Target, the bacterial transcription elongation protein SprT (possibly one domain of it): MSEITYKSKLYTVIREAYKHDQRVEDYLKFRVYYEKKSVRSFGATYTPENKTIRMLLNGTNYEDLLLSVLIHEATHHVQYVMEGKTDHSPNFRNIQKKLLFTAMNLKYINPFKLKAYYKYLSSYSEASKVIQMIEEYVKGKEQDCFFTGYIIPYDKNEIAKLKEAGYKYCKHGVRGLSNIWYKFSNIKEKPLYTSDACVILQD
Starting binder, a nanobody: DVQLVESGGGVVQPGGSLRLSCVASGYSIRSFDMGWYRQAPGKEREKVAHIDGFGNTDYADSAKGRFTISRDESKNTVYLQMNSLRPEDTAAYYCRAEEMFDMKSYWGQGTLVTVSS

Co-folded model of the target and the binder:
Amino acid sequence: MSEITYKSKLYTVIREAYKHDQRVEDYLKFRVYYEKKSVRSFGATYTPENKTIRMLLNGTNYEDLLLSVLIHEATHHVQYVMEGKTDHSPNFRNIQKKLLFTAMNLKYINPFKLKAYYKYLSSYSEASKVIQMIEEYVKGKEQDCFFTGYIIPYDKNEIAKLKEAGYKYCKHGVRGLSNIWYKFSNIKEKPLYTSDACVILQD
Amino acid sequence: DVQLVESGGGVVQPGGSLRLSCVASGYSIRSFDMGWYRQAPGKEREKVAHIDGFGNTDYADSAKGRFTISRDESKNTVYLQMNSLRPEDTAAYYCRAEEMFDMKSYWGQGTLVTVSS
Repeated sequence: MSEITYKSKLYTVIREAYKHDQRVEDYLKFRVYYEKKSVRSFGATYTPENKTIRMLLNGTNYEDLLLSVLIHEATHHVQYVMEGKTDHSPNFRNIQKKLLFTAMNLKYINPFKLKAYYKYLSSYSEASKVIQMIEEYVKGKEQDCFFTGYIIPYDKNEIAKLKEAGYKYCKHGVRGLSNIWYKFSNIKEKPLYTSDACVILQD
Repeated sequence: DVQLVESGGGVVQPGGSLRLSCVASGYSIRSFDMGWYRQAPGKEREKVAHIDGFGNTDYADSAKGRFTISRDESKNTVYLQMNSLRPEDTAAYYCRAEEMFDMKSYWGQGTLVTVSS
């Protein structure tokens, strides 16, 4: 992913996250400066005095992680515009979460891929907070979606109908249920035609 | 906070070998770009070797072919294997950790290496 693409994605995330905020144009007033070093590392820092994010770009395989690092630094800028501070306070974390959720909604960050990167980084304080945000994001999506589930006796034809309609099988654990064919959707689905032996669970 | 403790320094003859260790506490070494630096008396501190959180390495020209940086994540430790030592390698050796977020740096106290005939 090019340097231009990271900058463009970062600005798009901020604009979308704060599109109804009268200060959104101030949240976008920062520069992104790319620096290449002889060492193979990446990272970023924000300098409030000149409203500049400096980033080191090495390797391309860490795109979701790098964007999340840039979101961390952009969070400092948004915080600086709001309250004149560049710390890791609860307000910093609220801003970071809003930007991170926006990036995930835009599909710029895969939450499962990012979580895997942060788990690899282990128990570092930043990693644990971002993992919590990702877990909250995923849980919120499940809670915001309509749930439809079928508990059915084995029937090859009925299972084929569920598979064709996009249902997945869970042996254990979806909403505390077991041996269930389930689907999350953004609309309440009309129940499929099934036999009298079917138990249908809907929100 | 991050704390770094170096060990393994000492006195060796030219052509000898030493292995330096840097034990990190408070955080995983995978979270940092880790490096070894050295400072001889009256000289500026200079980079010797570097390993990033994903295992990629880089070396100063003076160290290439003689020194190897490595890590053991289970012991949260970074090593510098120094072979074919020369008198000009005499210095205090420092471990450095740098975060990818905010690029904050942490330094160890150093360990002395003396190469003398």

Residues are numbered sequentially along each chain as shown, so the nanobody positions do not follow an antibody numbering scheme. Structures and outcomes alike are computed, not measured, and no experiment has tested them.

The site on SprT combines a greasy surface with a polar, charged pocket. Target helices contribute L65, V69, H72, E73, H76, Y117, Y118, Y120, L121 and E126. Strand residues G43, A44, T45 and L56 form an edge beside them, and loops supply R40, S41, F42, N58, Y62, H88, S122 and Y124. In the starting model, CDR3 of the binder fills the centre: M100 lies against F42, L65, V69 and L121, F101 reaches V69 and H72, and D102 enters the histidine cluster. CDR1 borders Y120 and Y124, while CDR2 covers F42, Y62 and R40.

## S28P with E98R

This variant carries two mutations, S28P in CDR1 and E98R in CDR3. Regarding the target, it is predicted to be a better binder than the parent, here the starting design, and it becomes the new parent. Neither S28 nor E98 has a lasting contact with the target. In the variant, P28 rests on S122, and the R98 side chain hydrogen-bonds to the backbone of F42. Arginine probably suits this spot because its long polar side chain can reach that backbone, but the mutations come together and their shares cannot be separated.

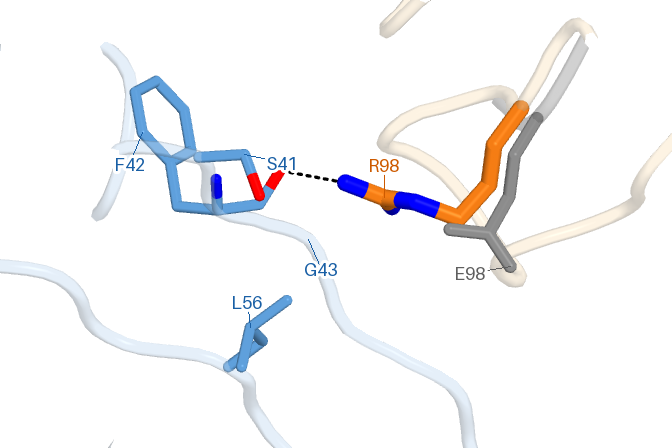
Close-up of E98R near target residues S41, F42, G43 and L56, with the old side chain in gray, the new one in orange and the target in blue. These views use one predicted model apiece and draw its polar contacts as dashes; the text counts only contacts that most of the models share.

## D102N

The D102N variant, mutated in CDR3, is modelled as associating with the target far less readily than the parent, which is retained. In the parent, the D102 side chain hydrogen-bonds to H72, H76 and H88 of the target, while its backbone bonds with A44, T45 and E73. It also lies close to E73, a like charge. For N102, no contacts can be assigned with confidence. The likely problem is the loss of negative charge among the histidines.

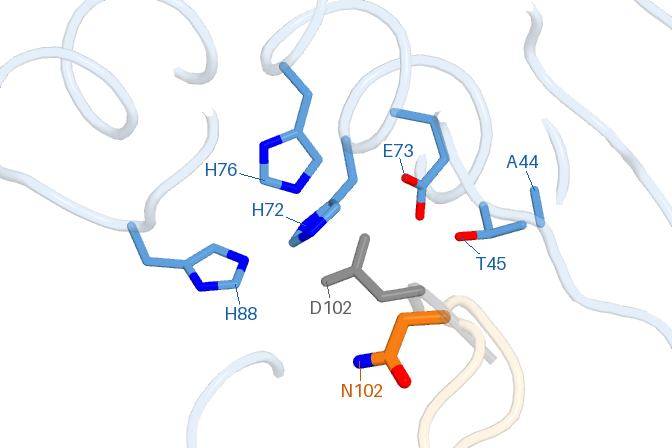
Close-up of D102N, laid onto the parent's pose, with target residues A44, T45, H72, E73, H76 and H88.

## R30M

With R30M in place in CDR1, the binder plausibly binds the target worse, according to the prediction, and the parent stays. The R30 side chain hydrogen-bonds to the backbone of Y120 and lies along Y120 and L121. M30 keeps only the contact with Y120. Methionine's side chain is nonpolar, so the lost hydrogen bond probably accounts for at least part of the decline.

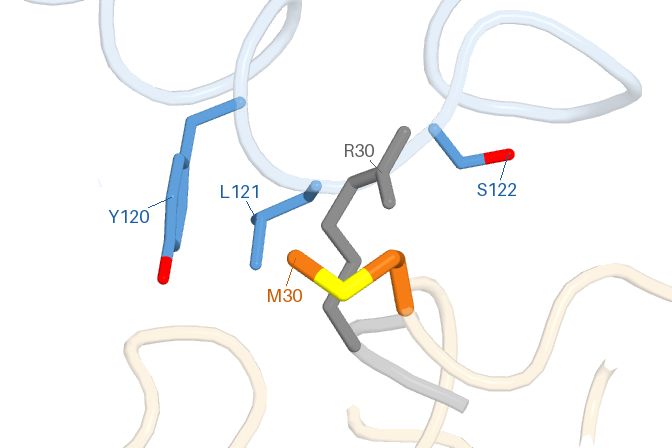
Close-up of R30M with target residues Y120, L121 and S122.

## F32W with M100F

This variant combines F32W in CDR1 with M100F in CDR3. Regarding the target, it is predicted to be a worse binder than the parent, which is kept. F32 only grazes Y124, whereas W32 hydrogen-bonds to S122 and rests against it. F100 still touches F42 and L121 and keeps its backbone pairing with A44, but loses L65 and V69. R30 also loses its hydrogen bond to the Y120 backbone. The bulkier ring at position 100 may fit the greasy surface less well, although the paired mutations leave the cause open.

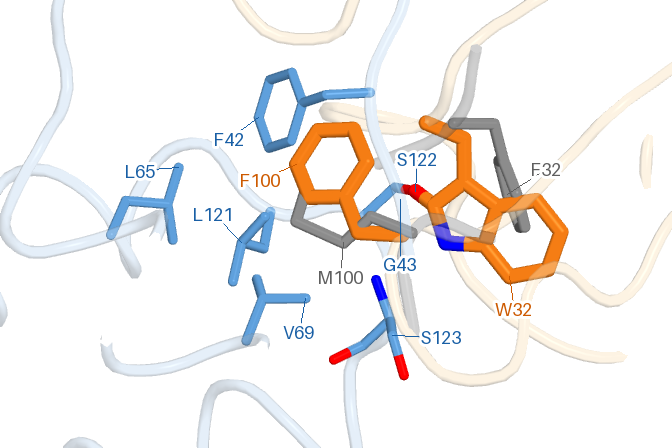
Close-up of M100F and F32W with target residues F42, G43, L65, V69, L121, S122 and S123.

## S31L

The S31L variant, mutated in CDR1, is modelled as associating with the target far less readily than the parent, so the parent is unchanged. The S31 side chain hydrogen-bonds to the backbone of L121, and the residue also sits against Y124. The model places L31 too uncertainly to list its contacts. Leucine is larger than serine and cannot make a side-chain hydrogen bond, which probably makes it a poor replacement here.

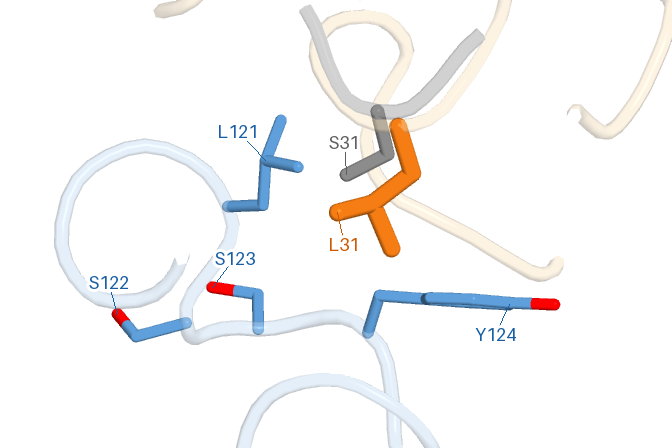
Close-up of S31L with target residues L121, S122, S123 and Y124.

## M103K

With M103K in place in CDR3, the binder plausibly binds the target far worse, by prediction, and the mutation is not carried forward. M103 nestles against G43, A44, T45 and L56 on the target's strands. K103 has no reliably modelled contacts. A likely reason is that lysine brings a positive charge to a largely nonpolar patch that accommodates methionine.

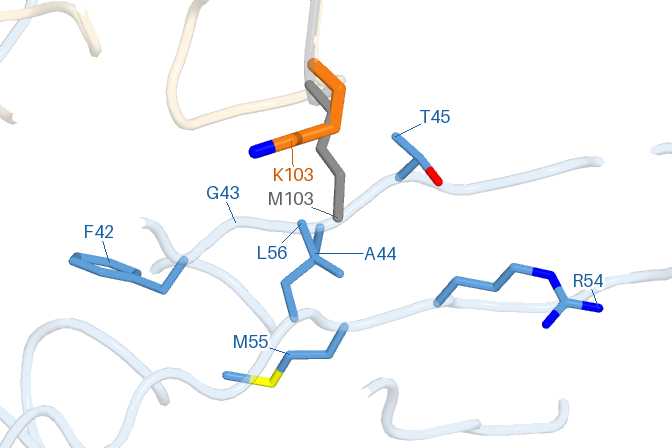
Close-up of M103K with target residues F42, G43, A44, T45, R54, M55 and L56.

## M100I

Regarding the target, the M100I variant, mutated in CDR3, is predicted to be a better binder than the parent, and it becomes the new parent. M100 touches F42, L65, V69 and L121; I100 keeps F42 and V69, along with the backbone pairing to A44. In CDR2, D52 gains a hydrogen bond to N58 and D58 settles against R40, while N56 gives up its contact with R40. Isoleucine remains greasy, as the surface seems to require, but its smaller set of contacts does not itself explain the gain.

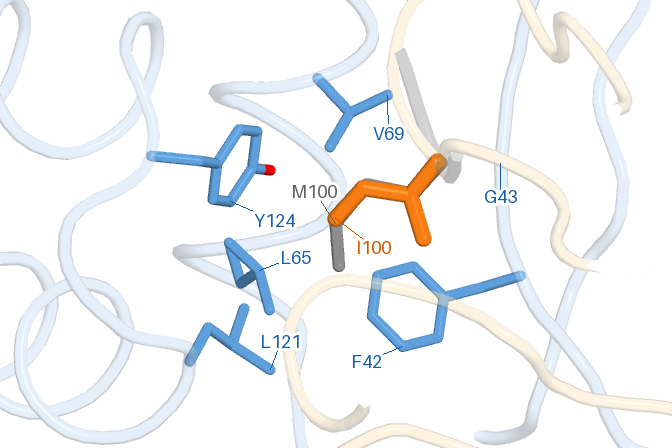
Close-up of M100I with target residues F42, G43, L65, V69, L121 and Y124.

## D58N

The D58N variant, mutated in CDR2, is modelled as associating with the target less readily than the parent, which remains in place. The D58 side chain hydrogen-bonds to the backbone of R40 and also lies against that residue. N58 of the binder makes only slight contact with S38 and R40, and D52 loses its hydrogen bond to the target's own N58. Removing a negative charge beside the positively charged R40 probably weakens this edge.

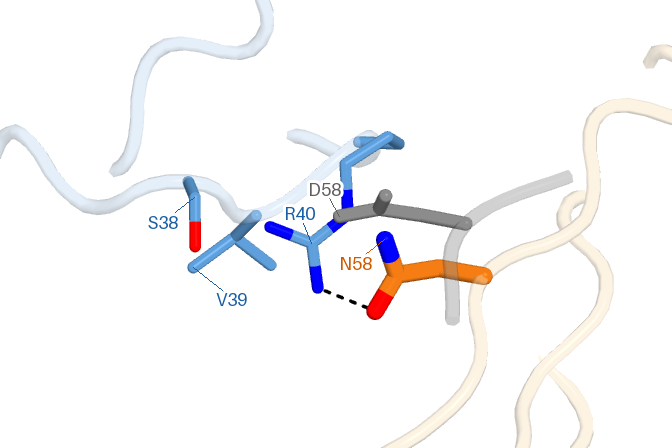
Close-up of D58N with target residues S38, V39 and R40.

## F101H

With F101H in place in CDR3, the binder plausibly binds the target better, according to the prediction, and this variant becomes the new parent. F101 touches V69, H72, Y118, Y124 and E126. H101 keeps all of these except Y124 and adds a hydrogen bond to Y118. Histidine is also aromatic but more polar than phenylalanine, which probably suits a surface where V69 lies near polar and charged side chains.

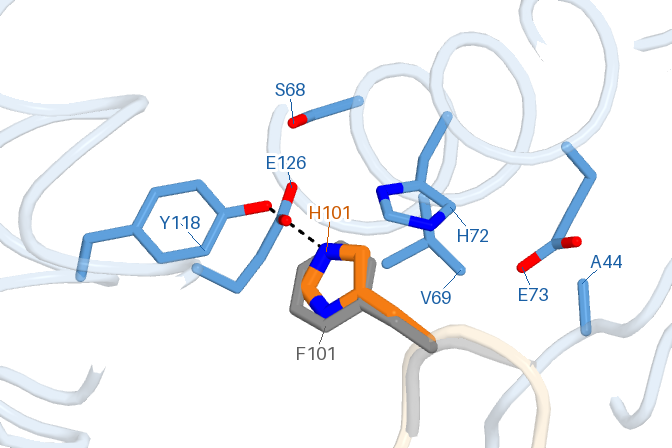
Close-up of F101H with target residues A44, S68, V69, H72, E73, Y118 and E126.

## Y27L

Regarding the target, the Y27L variant, mutated in CDR1, is predicted to be about as good a binder as the parent, and the parent is retained. Y27 rests against Y124, at the edge of the site. L27 has no lasting contact with the target. The aromatic contact with Y124 therefore seems to contribute little to predicted binding.

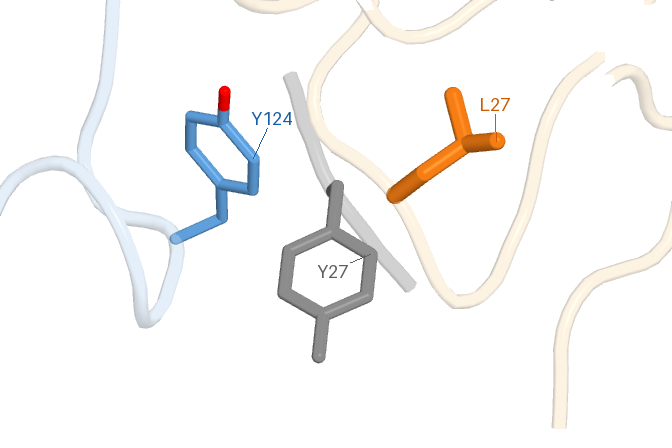
Close-up of Y27L with target residue Y124.

## G53N

The G53N variant, mutated in CDR2, is modelled as associating with the target less readily than the parent, so the mutation is dropped. G53 only brushes Y120 and L121. N53 sits more firmly against L121, and M103 gains a backbone pairing with A44. These contacts do not explain the decline; if anything, they point the other way.

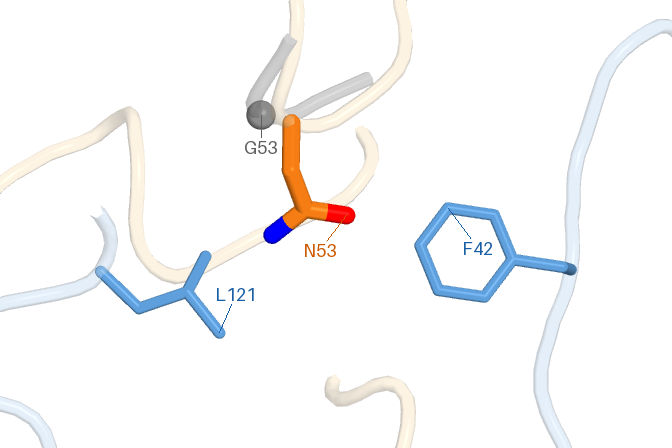
Close-up of G53N with target residues F42 and L121.

## D33L

With D33L in place in CDR1, the binder plausibly binds the target worse, by prediction, and the parent stands. D33 hydrogen-bonds to S41 on a target loop. L33 still touches S41 but loses that bond. A nonpolar side chain is probably a poor partner for the polar serine.

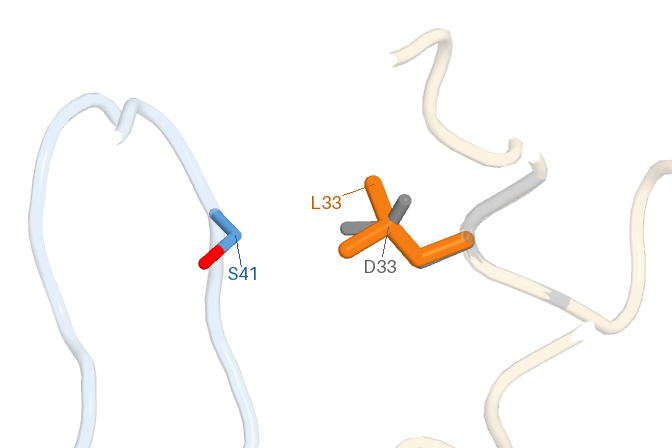
Close-up of D33L with target residue S41.

## R98M

Regarding the target, the R98M variant, mutated in CDR3, is predicted to be a worse binder than the parent, which is kept. The R98 side chain hydrogen-bonds to S41 and to the backbone of F42. M98 merely skims both residues, although M103 gains a backbone pairing with A44. Methionine has length but no comparable polarity, so the lost hydrogen bonds are the likely reason.

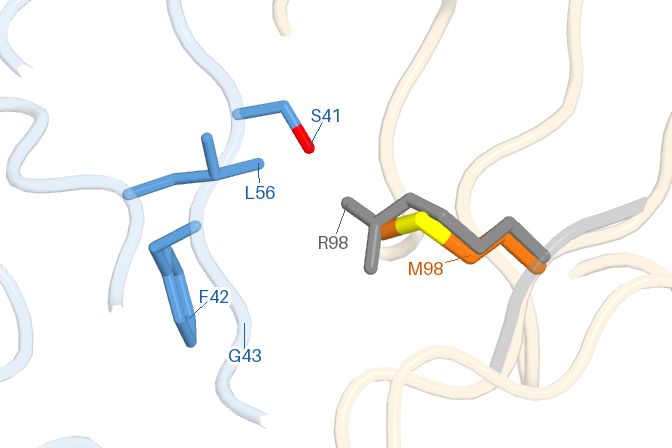
Close-up of R98M with target residues S41, F42, G43 and L56.

## D102E

The D102E variant, mutated in CDR3, is modelled as associating with the target far less readily than the parent, which remains unchanged. E102 retains the hydrogen bonds to H72, H76 and H88 and the backbone bonds to A44, T45 and E73. It also presses against H72 and H76, and H101 gains a hydrogen bond to Y124. The listed contacts do not explain so large a loss. Negative charge alone is evidently not enough; glutamate's extra length may be what the pocket tolerates poorly.

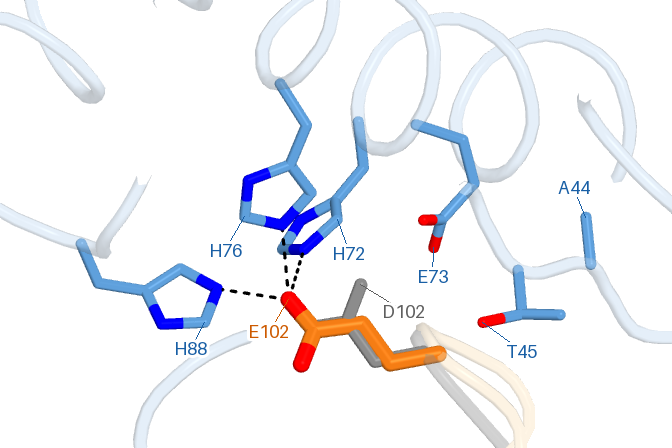
Close-up of D102E with target residues A44, T45, H72, E73, H76 and H88.

## R98A with D102R

This variant carries R98A and D102R, both in CDR3. With them in place, the binder plausibly binds the target far worse, according to the prediction, and the parent is retained. R98 contributes hydrogen bonds to S41 and the F42 backbone, and D102 contributes those to the histidine cluster. Neither replacement has contacts that can be assigned reliably. Placing a positive, bulkier side chain at position 102 is probably harmful, but this variant does not isolate the effect of R98A.

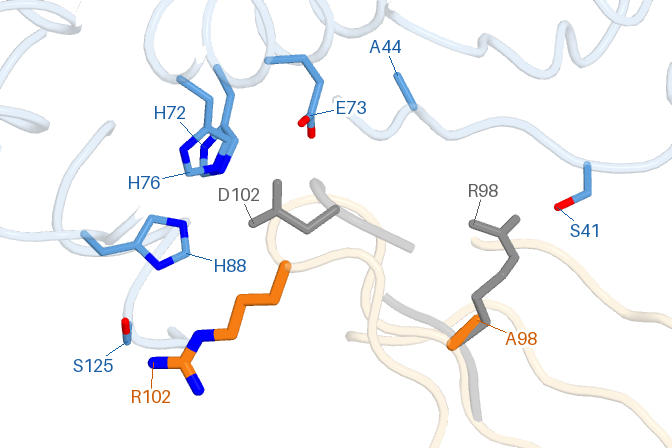
Close-up of D102R and R98A, laid onto the parent's pose, with target residues S41, A44, H72, E73, H76, H88 and S125.

## S31L with H50K

This variant pairs S31L in CDR1 with H50K in CDR2. Regarding the target, it is predicted to be a far worse binder than the parent, which stays. S31 bonds to the L121 backbone and touches Y124, whereas H50 has only a light contact with S41. The model gives no dependable contacts for L31 or K50. S31L alone already has a similarly large predicted cost, probably through its lost polarity and added bulk; the effect of H50K remains unknown.

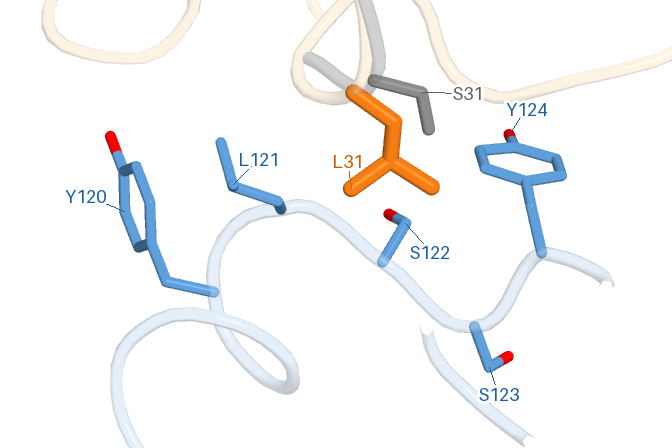
Close-up of S31L, laid onto the parent's pose, with target residues Y120, L121, S122, S123 and Y124.

## F54Y with Y59H

This variant combines F54Y and Y59H, both in CDR2. It is modelled as associating with the target far less readily than the parent, and neither mutation is carried forward. F54 is surrounded by F42, Y62, L65, Y117, Y120 and L121, while Y59 has no lasting target contact. Neither new side chain is placed with confidence. Tyrosine's added hydroxyl may suit the greasy surroundings of position 54 poorly, but the paired mutations do not settle the cause.

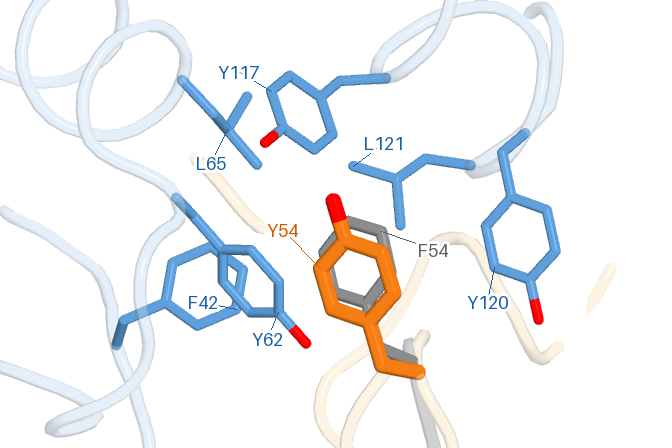
Close-up of F54Y, laid onto the parent's pose, with target residues F42, Y62, L65, Y117, Y120 and L121.

## The overall best design

The overall best is the F101H variant, which carries S28P, E98R, M100I and F101H. It is predicted to bind far better than the starting design, and its modelled interface has moderate confidence.

Final binder: DVQLVESGGGVVQPGGSLRLSCVASGYPIRSFDMGWYRQAPGKEREKVAHIDGFGNTDYADSAKGRFTISRDESKNTVYLQMNSLRPEDTAAYYCRAREIHDMKSYWGQGTLVTVSS

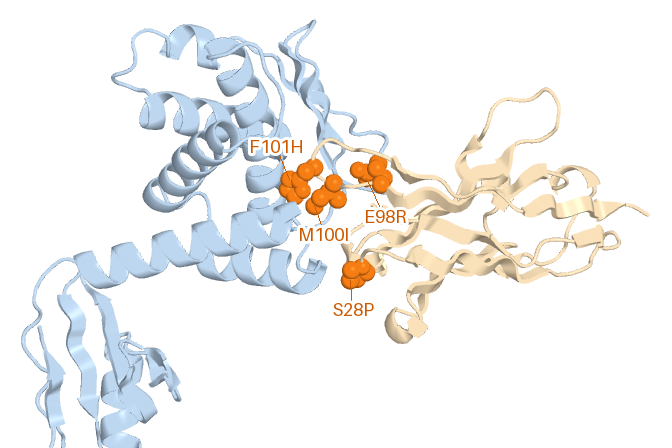
The whole final complex, with the target in pale blue, the binder in pale orange and the side chains that differ from the start as orange spheres.

## What this target wants from a binder

The predictions favor a CDR3 that carries the centre of the interface. Position 102 is the strictest: aspartate is preferred among H72, H76 and H88, and asparagine and glutamate each bring a large predicted loss. Arginine there also fares far worse, though alongside R98A. Both charge and size therefore seem to matter. Position 103 favors methionine against the strand residues, and lysine should be avoided. Position 100 favors a greasy side chain, with isoleucine preferred to methionine; phenylalanine is doubtful because it was tried only with F32W. At position 101, histidine is preferred to phenylalanine, combining an aromatic ring with a hydrogen bond to Y118.

Around this centre, polar side chains that reach the target's loops and backbone are favored. Arginine at 98 is preferred to methionine, although its initial gain came with S28P, and the value of P28 alone is unknown. In CDR1, the predictions support arginine at 30, serine at 31 and aspartate at 33; the nonpolar replacements tried there all fare worse, with leucine at 31 especially costly. Position 27 is more forgiving, since leucine does about as well as tyrosine.

In CDR2, aspartate at 58 is favored beside R40, and glycine at 53 is preferred to asparagine for reasons the contacts leave unclear. Phenylalanine at 54 fits its greasy surroundings and is the cautious choice, although the case against tyrosine is clouded by Y59H. Overall, the predictions favor keeping the aspartate among the histidines, greasy side chains against the nonpolar surface, and polar side chains where they can bond to the surrounding loops. They also warn that added contacts do not guarantee better predicted binding.